Fitting a nanobody to a bacterial cytoplasmic protein

The surface this nanobody covers is part strand and part helix. The strands offer mostly hydrophobic side chains and exposed backbone, while the helix mixes greasy residues with charged ones. The target is a cytoplasmic protein from the bacterial candidate phyla. Every structure here is a model, and every gain or loss in binding is computed, not measured.

Target: MSSMNPADLKMDAASLYREEVYTDRKIGTIRVMTPVTALGGPDSSRPVVYIGETQLLTSGGLLPLAFQIEAATLAEAVEKFAAGASEAVERTRREIERLHREASSSIITPDRIPGGFDPMGGPGGMPPGGKIRLR

Starting nanobody: QVQLQESGGGLVQAGGSLRLSCAASGSNFFINNMDWDRQAPGKQRELVATIFPKDFTLYADSVKGRFTISRDNAKNTVYLQMNSLKPEDTAVYYCNAEIFEFGKKEKDYWGQGTQVTVSS

Computed backbone of the complex, before any changes:
């Protein structure tokens, strides 16, 4: 029944990182990925990467989020964490809305969307089919 | 340059199964999030399933219980196992991934799509 063979478990020596994890134990975690060679020394051919991690409370539980932080130091990554986290949360909220909106579109609602527009978010809304905005 | 390539589509009878794959190729990257979207003729593209870090998954109600998204980070590949297929699942299926390219701003990548046709 096993579908795993030893070649599937081979570690990629060219992709090694030393990972360090920093947390304030409340807002989130910063993972610093420092590339290393197979001998464990520095690998200057690859950049150091800072990954922010946080959680978004959803109806299905705590959803883990990750985002890159452009930084040269941990201190800079800490300062940029809130902005990166906010962007990741907003992207994720839009994704969740797409899942729910599109799943529920099987429910026919004749819509109040005039002329079939989905969003009403433009300035003043889109006039339907040559209708003139009369206000 | 990172590229996404879908495979695994085809023609299948209702009640059957297919497994789609989306493989990312390139260097110095990993996949943060991955979505499967589909677009049926004459309809808008809809999100079907998504997988987040630590393999947290969400599904559209229309596929919940029938479709499973998963990933193999060692192969940079994300899968959509589609069981109990129905004619209304007929669509072109696209993968979309948020890719962390190290040293670059993160970007969303799209594959070219793979056709799934479910005959009644």
């Amino acid at each position: 029944m096993s579908s795993m063979n030893p070649a599937d478990l081979k570690m990629d020596a060219a992709s090694l990182y030393r990972e360090e994890v920093y947390t304030d134990r409340k807002i989130g975690t910063i993972r610093v990925m420092t590339p290393v060679t197979a001998l464990g020394g520095p690998d200057s051919s690859r950049p150091v990467v800072y990954i922010g991690e946080t959680q978004l409370l959803t109806s299905g539980g705590l959803l883990p989020l990750a985002f890159q932080i452009e930084a040269a130091t941990l201190a800079e990554a800490v300062e940029k964490f809130a902005a990166g986290a906010s962007e990741a949360v907003e992207r994720t909220r839009r994704e969740i809305e797409r899942l729910h909106r599109e799943a529920s579109s099987s429910i026919i609602t004749p819509d109040r969307i005039p002329g079939g527009f989905d969003p009403m978010g433009g300035p003043g809304g889109m006039p339907p089919g040559g209708k003139i905005r009369l206000r | 340059q990172v590229q996404l390539q879908e495979s695994g589509g085809g023609l299948v009878q209702a009640g059957g199964s297919l497994r789609l794959s989306c493989a990312a190729s390139g260097s110095n990257f990993f996949i943060n999030n991955m979505d499967w979207d589909r677009q049926a003729p004459g309809k808008q593209r809809e999100l079907v399933a998504t997988i987040f870090p630590k393999d947290f998954t969400l599904y559209a109600d229309s596929v919940k219980g029938r479709f499973t998204i998963s990933r193999d980070n060692a192969k940079n590949t994300v899968y959509l196992q589609m069981n109990s297929l129905k004619p209304e699942d007929t669509a072109v299926y696209y993968c979309n991934a948020e890719i962390f390219e190290f040293g670059k701003k993160e970007k969303d990548y799209w594959g070219q799509g793979t056709q799934v046709t479910v005959s009644s």

Numbering runs sequentially along each chain, not by an antibody scheme. Mutations are always in the nanobody, and each design is built on and compared with the current lead, initially the starting sequence.

Problem: What do P53R in CDR2 and nearby Y59K do?

Solution: The predicted effect is negative. The proline only grazes the target. Arginine packs on target A66 and forms a salt bridge with target E53, but sits near target R31, where repulsion may offset the gain. Position 59 still just brushes target L99.

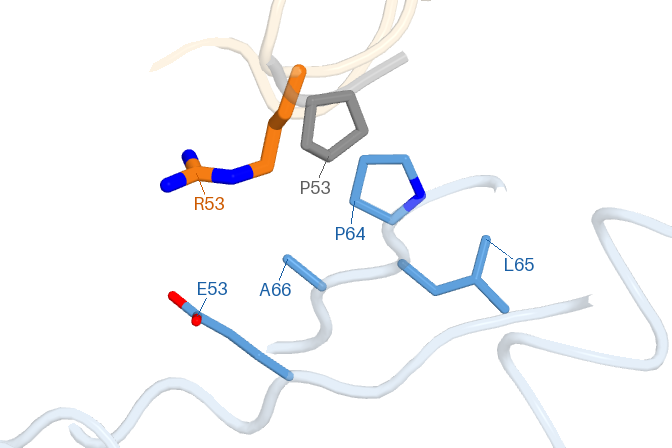
P53R near target E53, P64 and A66, with the old side chain gray, the new one orange and target residues blue. Throughout, dashed lines are the polar contacts of just the one model drawn; the text goes by what most predictions agree on, which may be fewer bonds.

Problem: How does K54Y in CDR2 fare with G103D in CDR3?

Solution: The pair has a negative predicted effect. Tyrosine keeps lysine's packing on target P64 and adds a hydrogen bond to target E53, while aspartate settles against target P47. However, the nanobody's K104 loses its backbone hydrogen bond to target Q68, a possible cost.

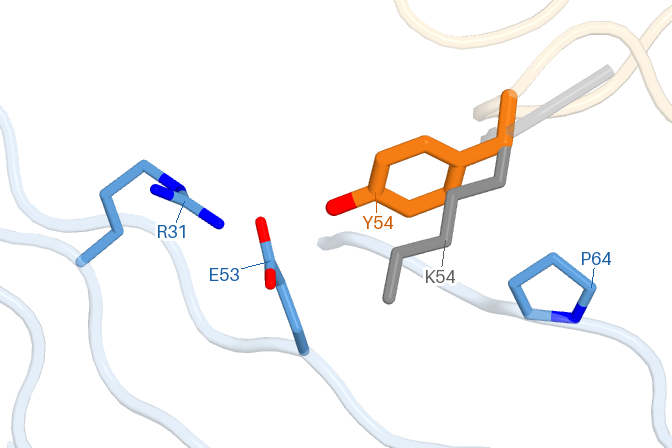
K54Y beside target R31, E53 and P64.

Problem: What if CDR2 takes F56V and L58W?

Solution: The predicted effect is strongly negative. The nanobody adopts a different pose: valine keeps target P64 but loses L63, and tryptophan lies on target I108, away from leucine's partners I96 and L99. Shrinking one hydrophobic side chain while enlarging another probably spoils the fit.

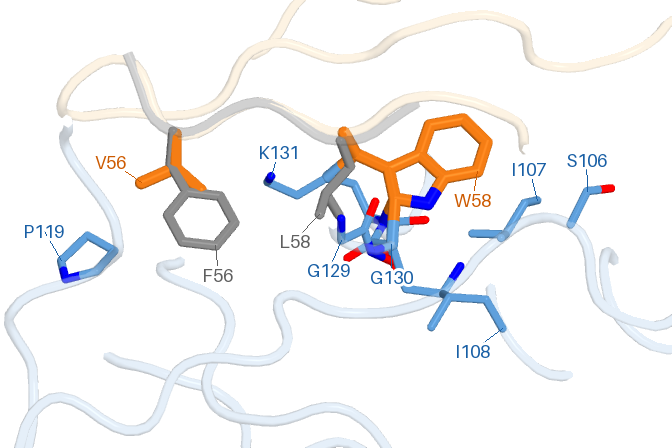
L58W and F56V with target S106, I107 and I108, the old binder laid onto the new pose.

Problem: What comes of F102M and E106Q in CDR3?

Solution: The predicted effect is positive, and this design becomes the current lead. Methionine keeps phenylalanine's contacts with target Y17, P47 and V49, trading M33 for R46. Glutamine retains the hydrogen bond to target Q68's backbone. Nanobody F30 now packs on target Y17 and M33, and nanobody F52 on target L65. Flexible methionine may let its neighbours settle, though either mutation could be responsible.

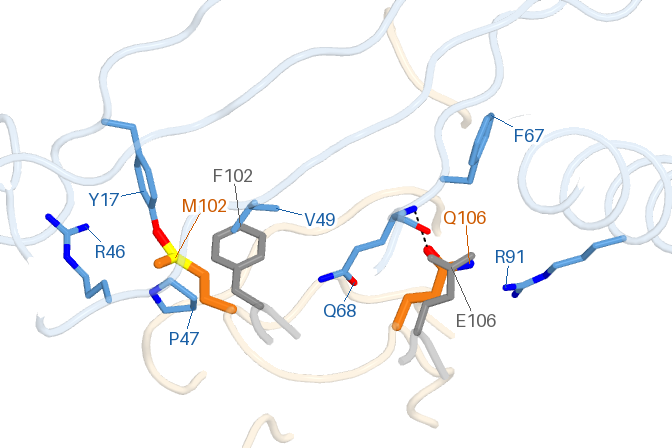
F102M and E106Q among target Y17, R46, P47, V49 and Q68.

Problem: How about L58I in CDR2 with D108Q in CDR3?

Solution: Here the predicted effect is negative. Isoleucine packs on target I96 as well as L99, but neutral glutamine gives up aspartate's salt bridge to target R91. Nanobody E98 also stops packing on that arginine, and nanobody F52 leaves target L65. The missing charge is a plausible culprit.

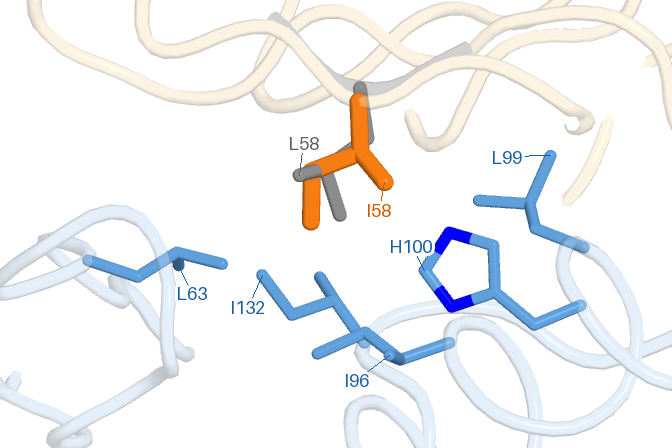
L58I near target I96 and L99.

Problem: What happens with N32H, P53L and F100V, one in each CDR?

Solution: The predicted effect is sharply negative, and the pose shifts. Histidine packs on the strands but loses asparagine's hydrogen bond to target A66's backbone. Leucine stays on target P64. Where phenylalanine spanned target I51, A66, F67 and Q68, valine reaches only I51. Losing both a polar anchor and a broad ring likely loosens the grip.

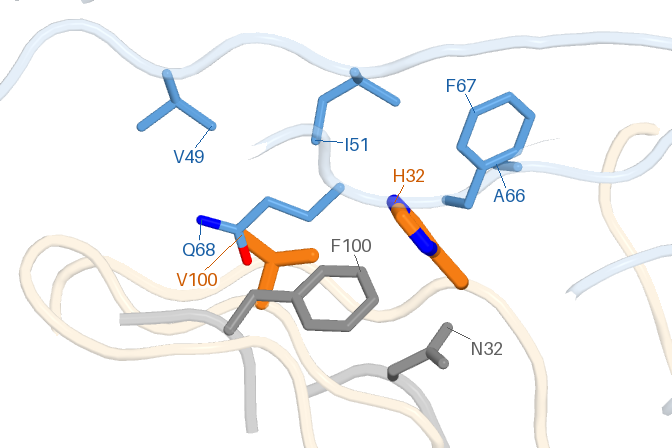
F100V and N32H against target I51, A66, F67 and Q68.

Problem: Where do P53I in CDR2 and E98D in CDR3 take the design?

Solution: The predicted effect is neutral, so the current lead stays. Isoleucine extends proline's packing from target P64 to L65 and A66. Aspartate, shorter than glutamate, loses the salt bridge and hardly reaches target R91. The changes may cancel.

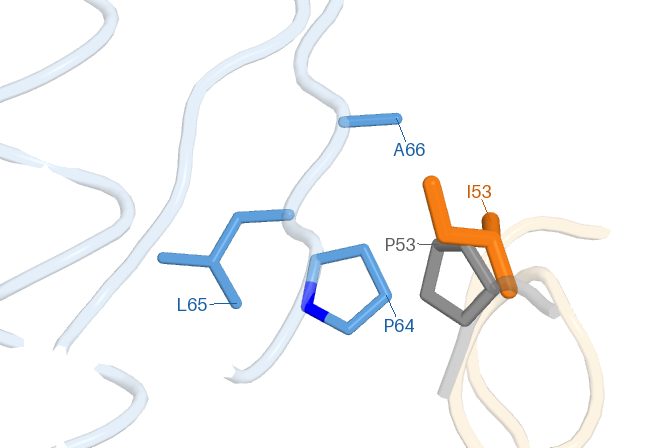
P53I along target P64, L65 and A66, the old binder laid onto the new pose.

Problem: What follows from F56M in CDR2 and K104T in CDR3?

Solution: Their predicted effect is negative. Methionine packs on target L63 and P64 as phenylalanine did, and threonine keeps the backbone hydrogen bond to target Q68. The contacts do not explain the drop.

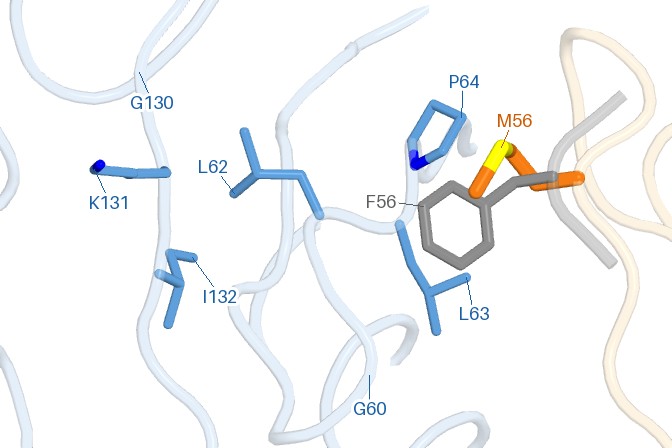
F56M beside target L63 and P64.

Problem: How does the interface respond to F52V and Y59F?

Solution: The predicted effect comes out negative, with a shifted pose. F52 in CDR2 bridges target L63 and L65 on the strand and T92 on the helix, whereas valine holds only L63. Position 59 still barely meets target L99, so lost bulk at 52 seems the likelier cause.

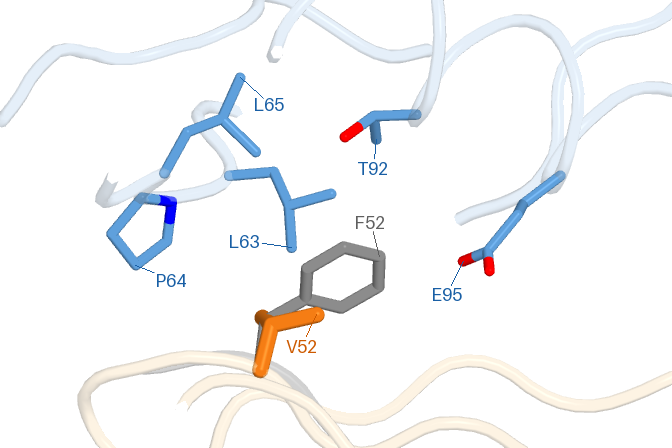
F52V near target L63, L65 and T92.

Problem: What about F30I in CDR1 with F56Y in CDR2?

Solution: The predicted effect is about neutral, and neither is kept. Isoleucine holds target M33 but lets go of Y17. Tyrosine preserves the ring's packing on target L63 and P64, adding hydrogen bonds to target T58 and the G60 backbone. The pose shifts without a net gain.

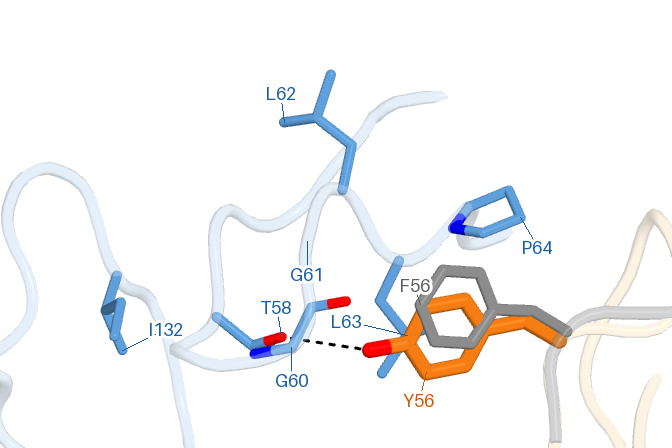
F56Y with target T58, G60, L63 and P64.

Problem: And F30I alongside G103D and K104G in CDR3?

Solution: This combination has a positive predicted effect and becomes the current lead. Isoleucine again holds only target M33, aspartate skims target P47, and glycine keeps the backbone hydrogen bond to target Q68, which needs no side chain. Nanobody M102 moves from target P47 onto M33. Glycine may ease the loop's turn, but no mutation is tested alone.

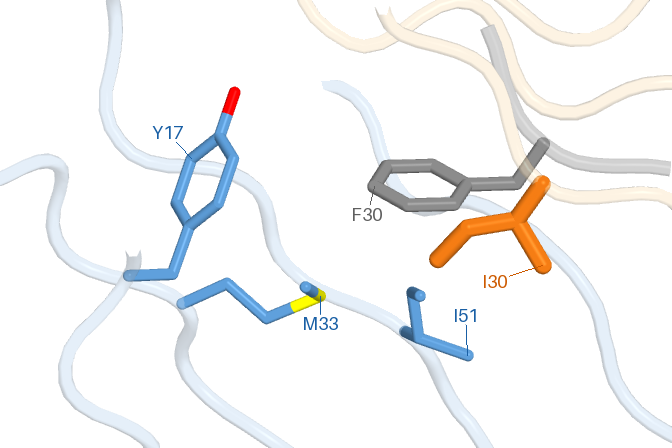
F30I near target Y17, M33 and I51.

Problem: What do F52N and F56R in CDR2 do together with K105E in CDR3?

Solution: The predicted effect is heavily negative, and the model cannot place the nanobody with confidence. Previously, both rings lay on the hydrophobic stretch around target L63, and K105 formed a salt bridge with target E70. Polar replacements probably suit that stretch poorly, and glutamate would be expected to repel E70.

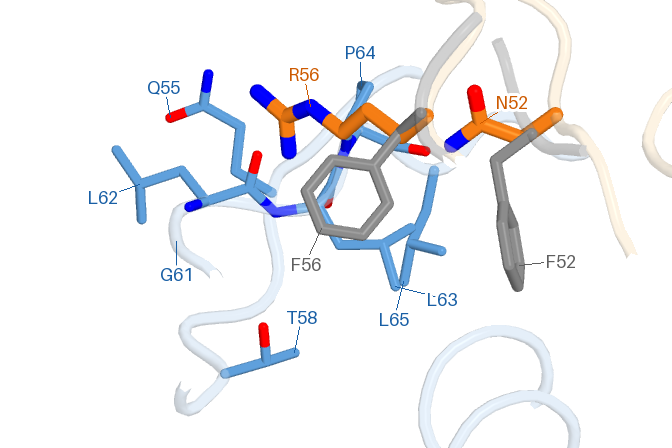
F56R and F52N near target L62, L63, P64 and L65, the variant laid onto the earlier design's pose.

Problem: How do M34V in CDR1 and T50S in CDR2 play out?

Solution: The predicted effect is positive, giving a new current lead. Neither methionine nor valine at 34 makes steady contact with the target, and serine, like threonine, only grazes target E95. The contacts leave the gain unexplained, though the smaller side chains might alter how the loops sit.

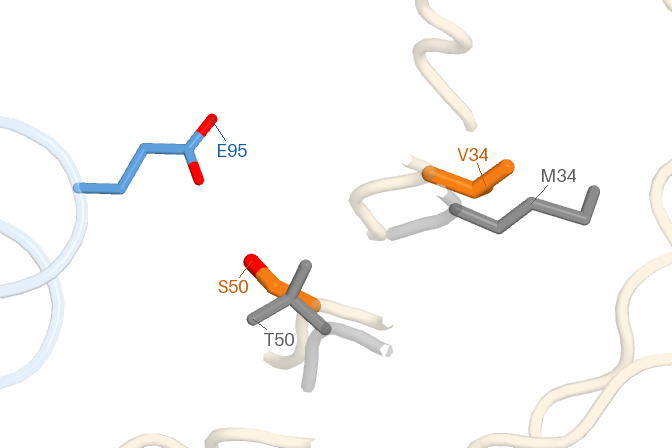
T50S and M34V, with target E95.

Problem: What results from D35N in CDR1 with Y59F?

Solution: The predicted effect is neutral, and the current lead stands. Asparagine replaces a like-charge encounter with target E95 by a hydrogen bond, while position 59 stays peripheral. Meanwhile nanobody F52 loses target L65 and nanobody N96 loses its hydrogen bond to target R91, perhaps offsetting the relief.

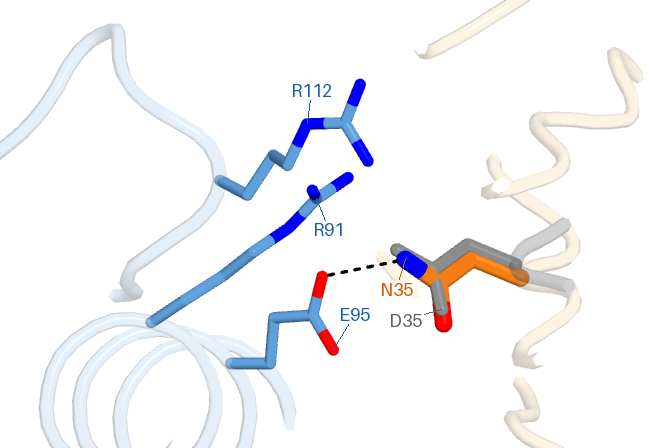
D35N near target R91 and E95.

Problem: What do two tryptophans, Y59W and E98W, bring?

Solution: They have a negative predicted effect. The ring at 59 finds no steady partner, and the one at 98 packs on target R91 in place of a salt bridge. The pose shifts, and nanobody N96 loses its bond to R91. Packing seems a poor substitute for charge here.

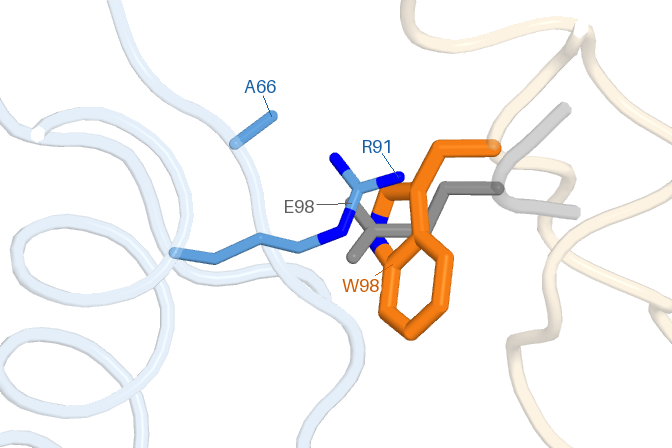
E98W beside target A66 and R91.

Problem: How does F52L in CDR2 work with E98T and G104Y in CDR3?

Solution: The predicted effect is strongly negative. Leucine keeps target L63 but loses L65 and T92, and threonine offers target R91 a hydrogen bond instead of a salt bridge. Tyrosine's backbone bonds to target Q68, yet the pose shifts and nanobody F56 and L58 lose some packing. Both strand and helix contacts appear to suffer.

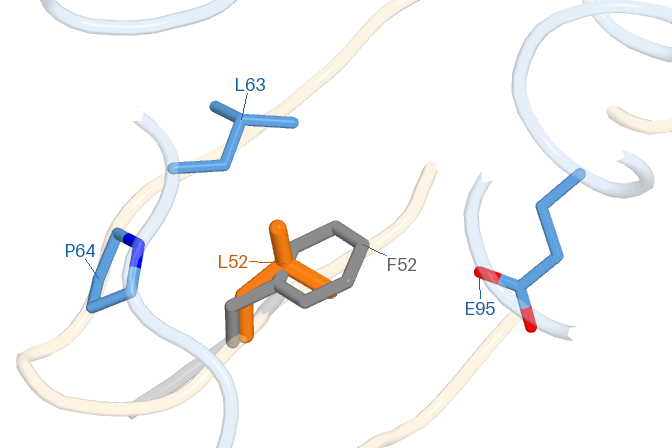
F52L near target L63, P64 and E95, the old binder laid onto the new pose.

The best design overall carries F30I, M34V, T50S, F102M, G103D, K104G and E106Q. It is predicted to bind far better than the starting nanobody, with a confidently modelled interface.

Final nanobody: QVQLQESGGGLVQAGGSLRLSCAASGSNFIINNVDWDRQAPGKQRELVASIFPKDFTLYADSVKGRFTISRDNAKNTVYLQMNSLKPEDTAVYYCNAEIFEMDGKQKDYWGQGTQVTVSS

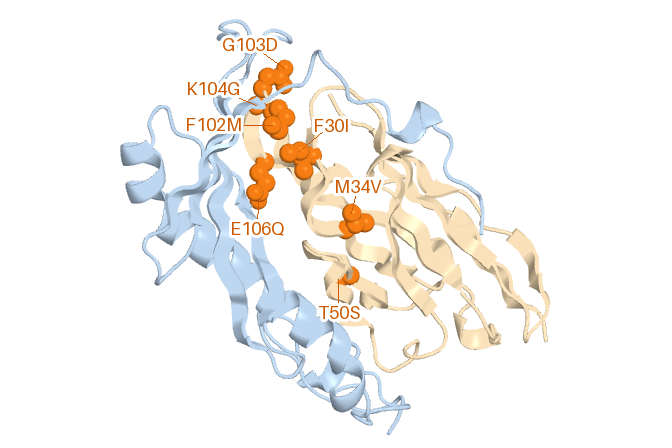
The final complex, with the target pale blue, the nanobody pale orange and side chains that differ from the start as orange spheres.

So what does this target want? Since mutations came in groups, the lessons are inferences. On the strands, the predictions favor aromatic rings: nanobody F52 and F56 around target L63, P64 and L65, and nanobody F100 across target I51 and A66 to Q68. Tyrosine looks tolerable at 56. Flexible, hydrophobic M102 suits target Y17, M33 and V49, while nanobody N32 and Q106 hydrogen-bond to exposed backbone at target A66 and Q68.

On the helix, the predictions favor nanobody leucines at 47 and 58 against target L99, and acids facing the arginines: nanobody E98 and D108 for target R91, and nanobody D37 for target R98. They disfavor designs that shrink the rings at 52, 56 or 100, put strongly polar side chains on the hydrophobic strand, crowd position 58, or strip charge from around target R91.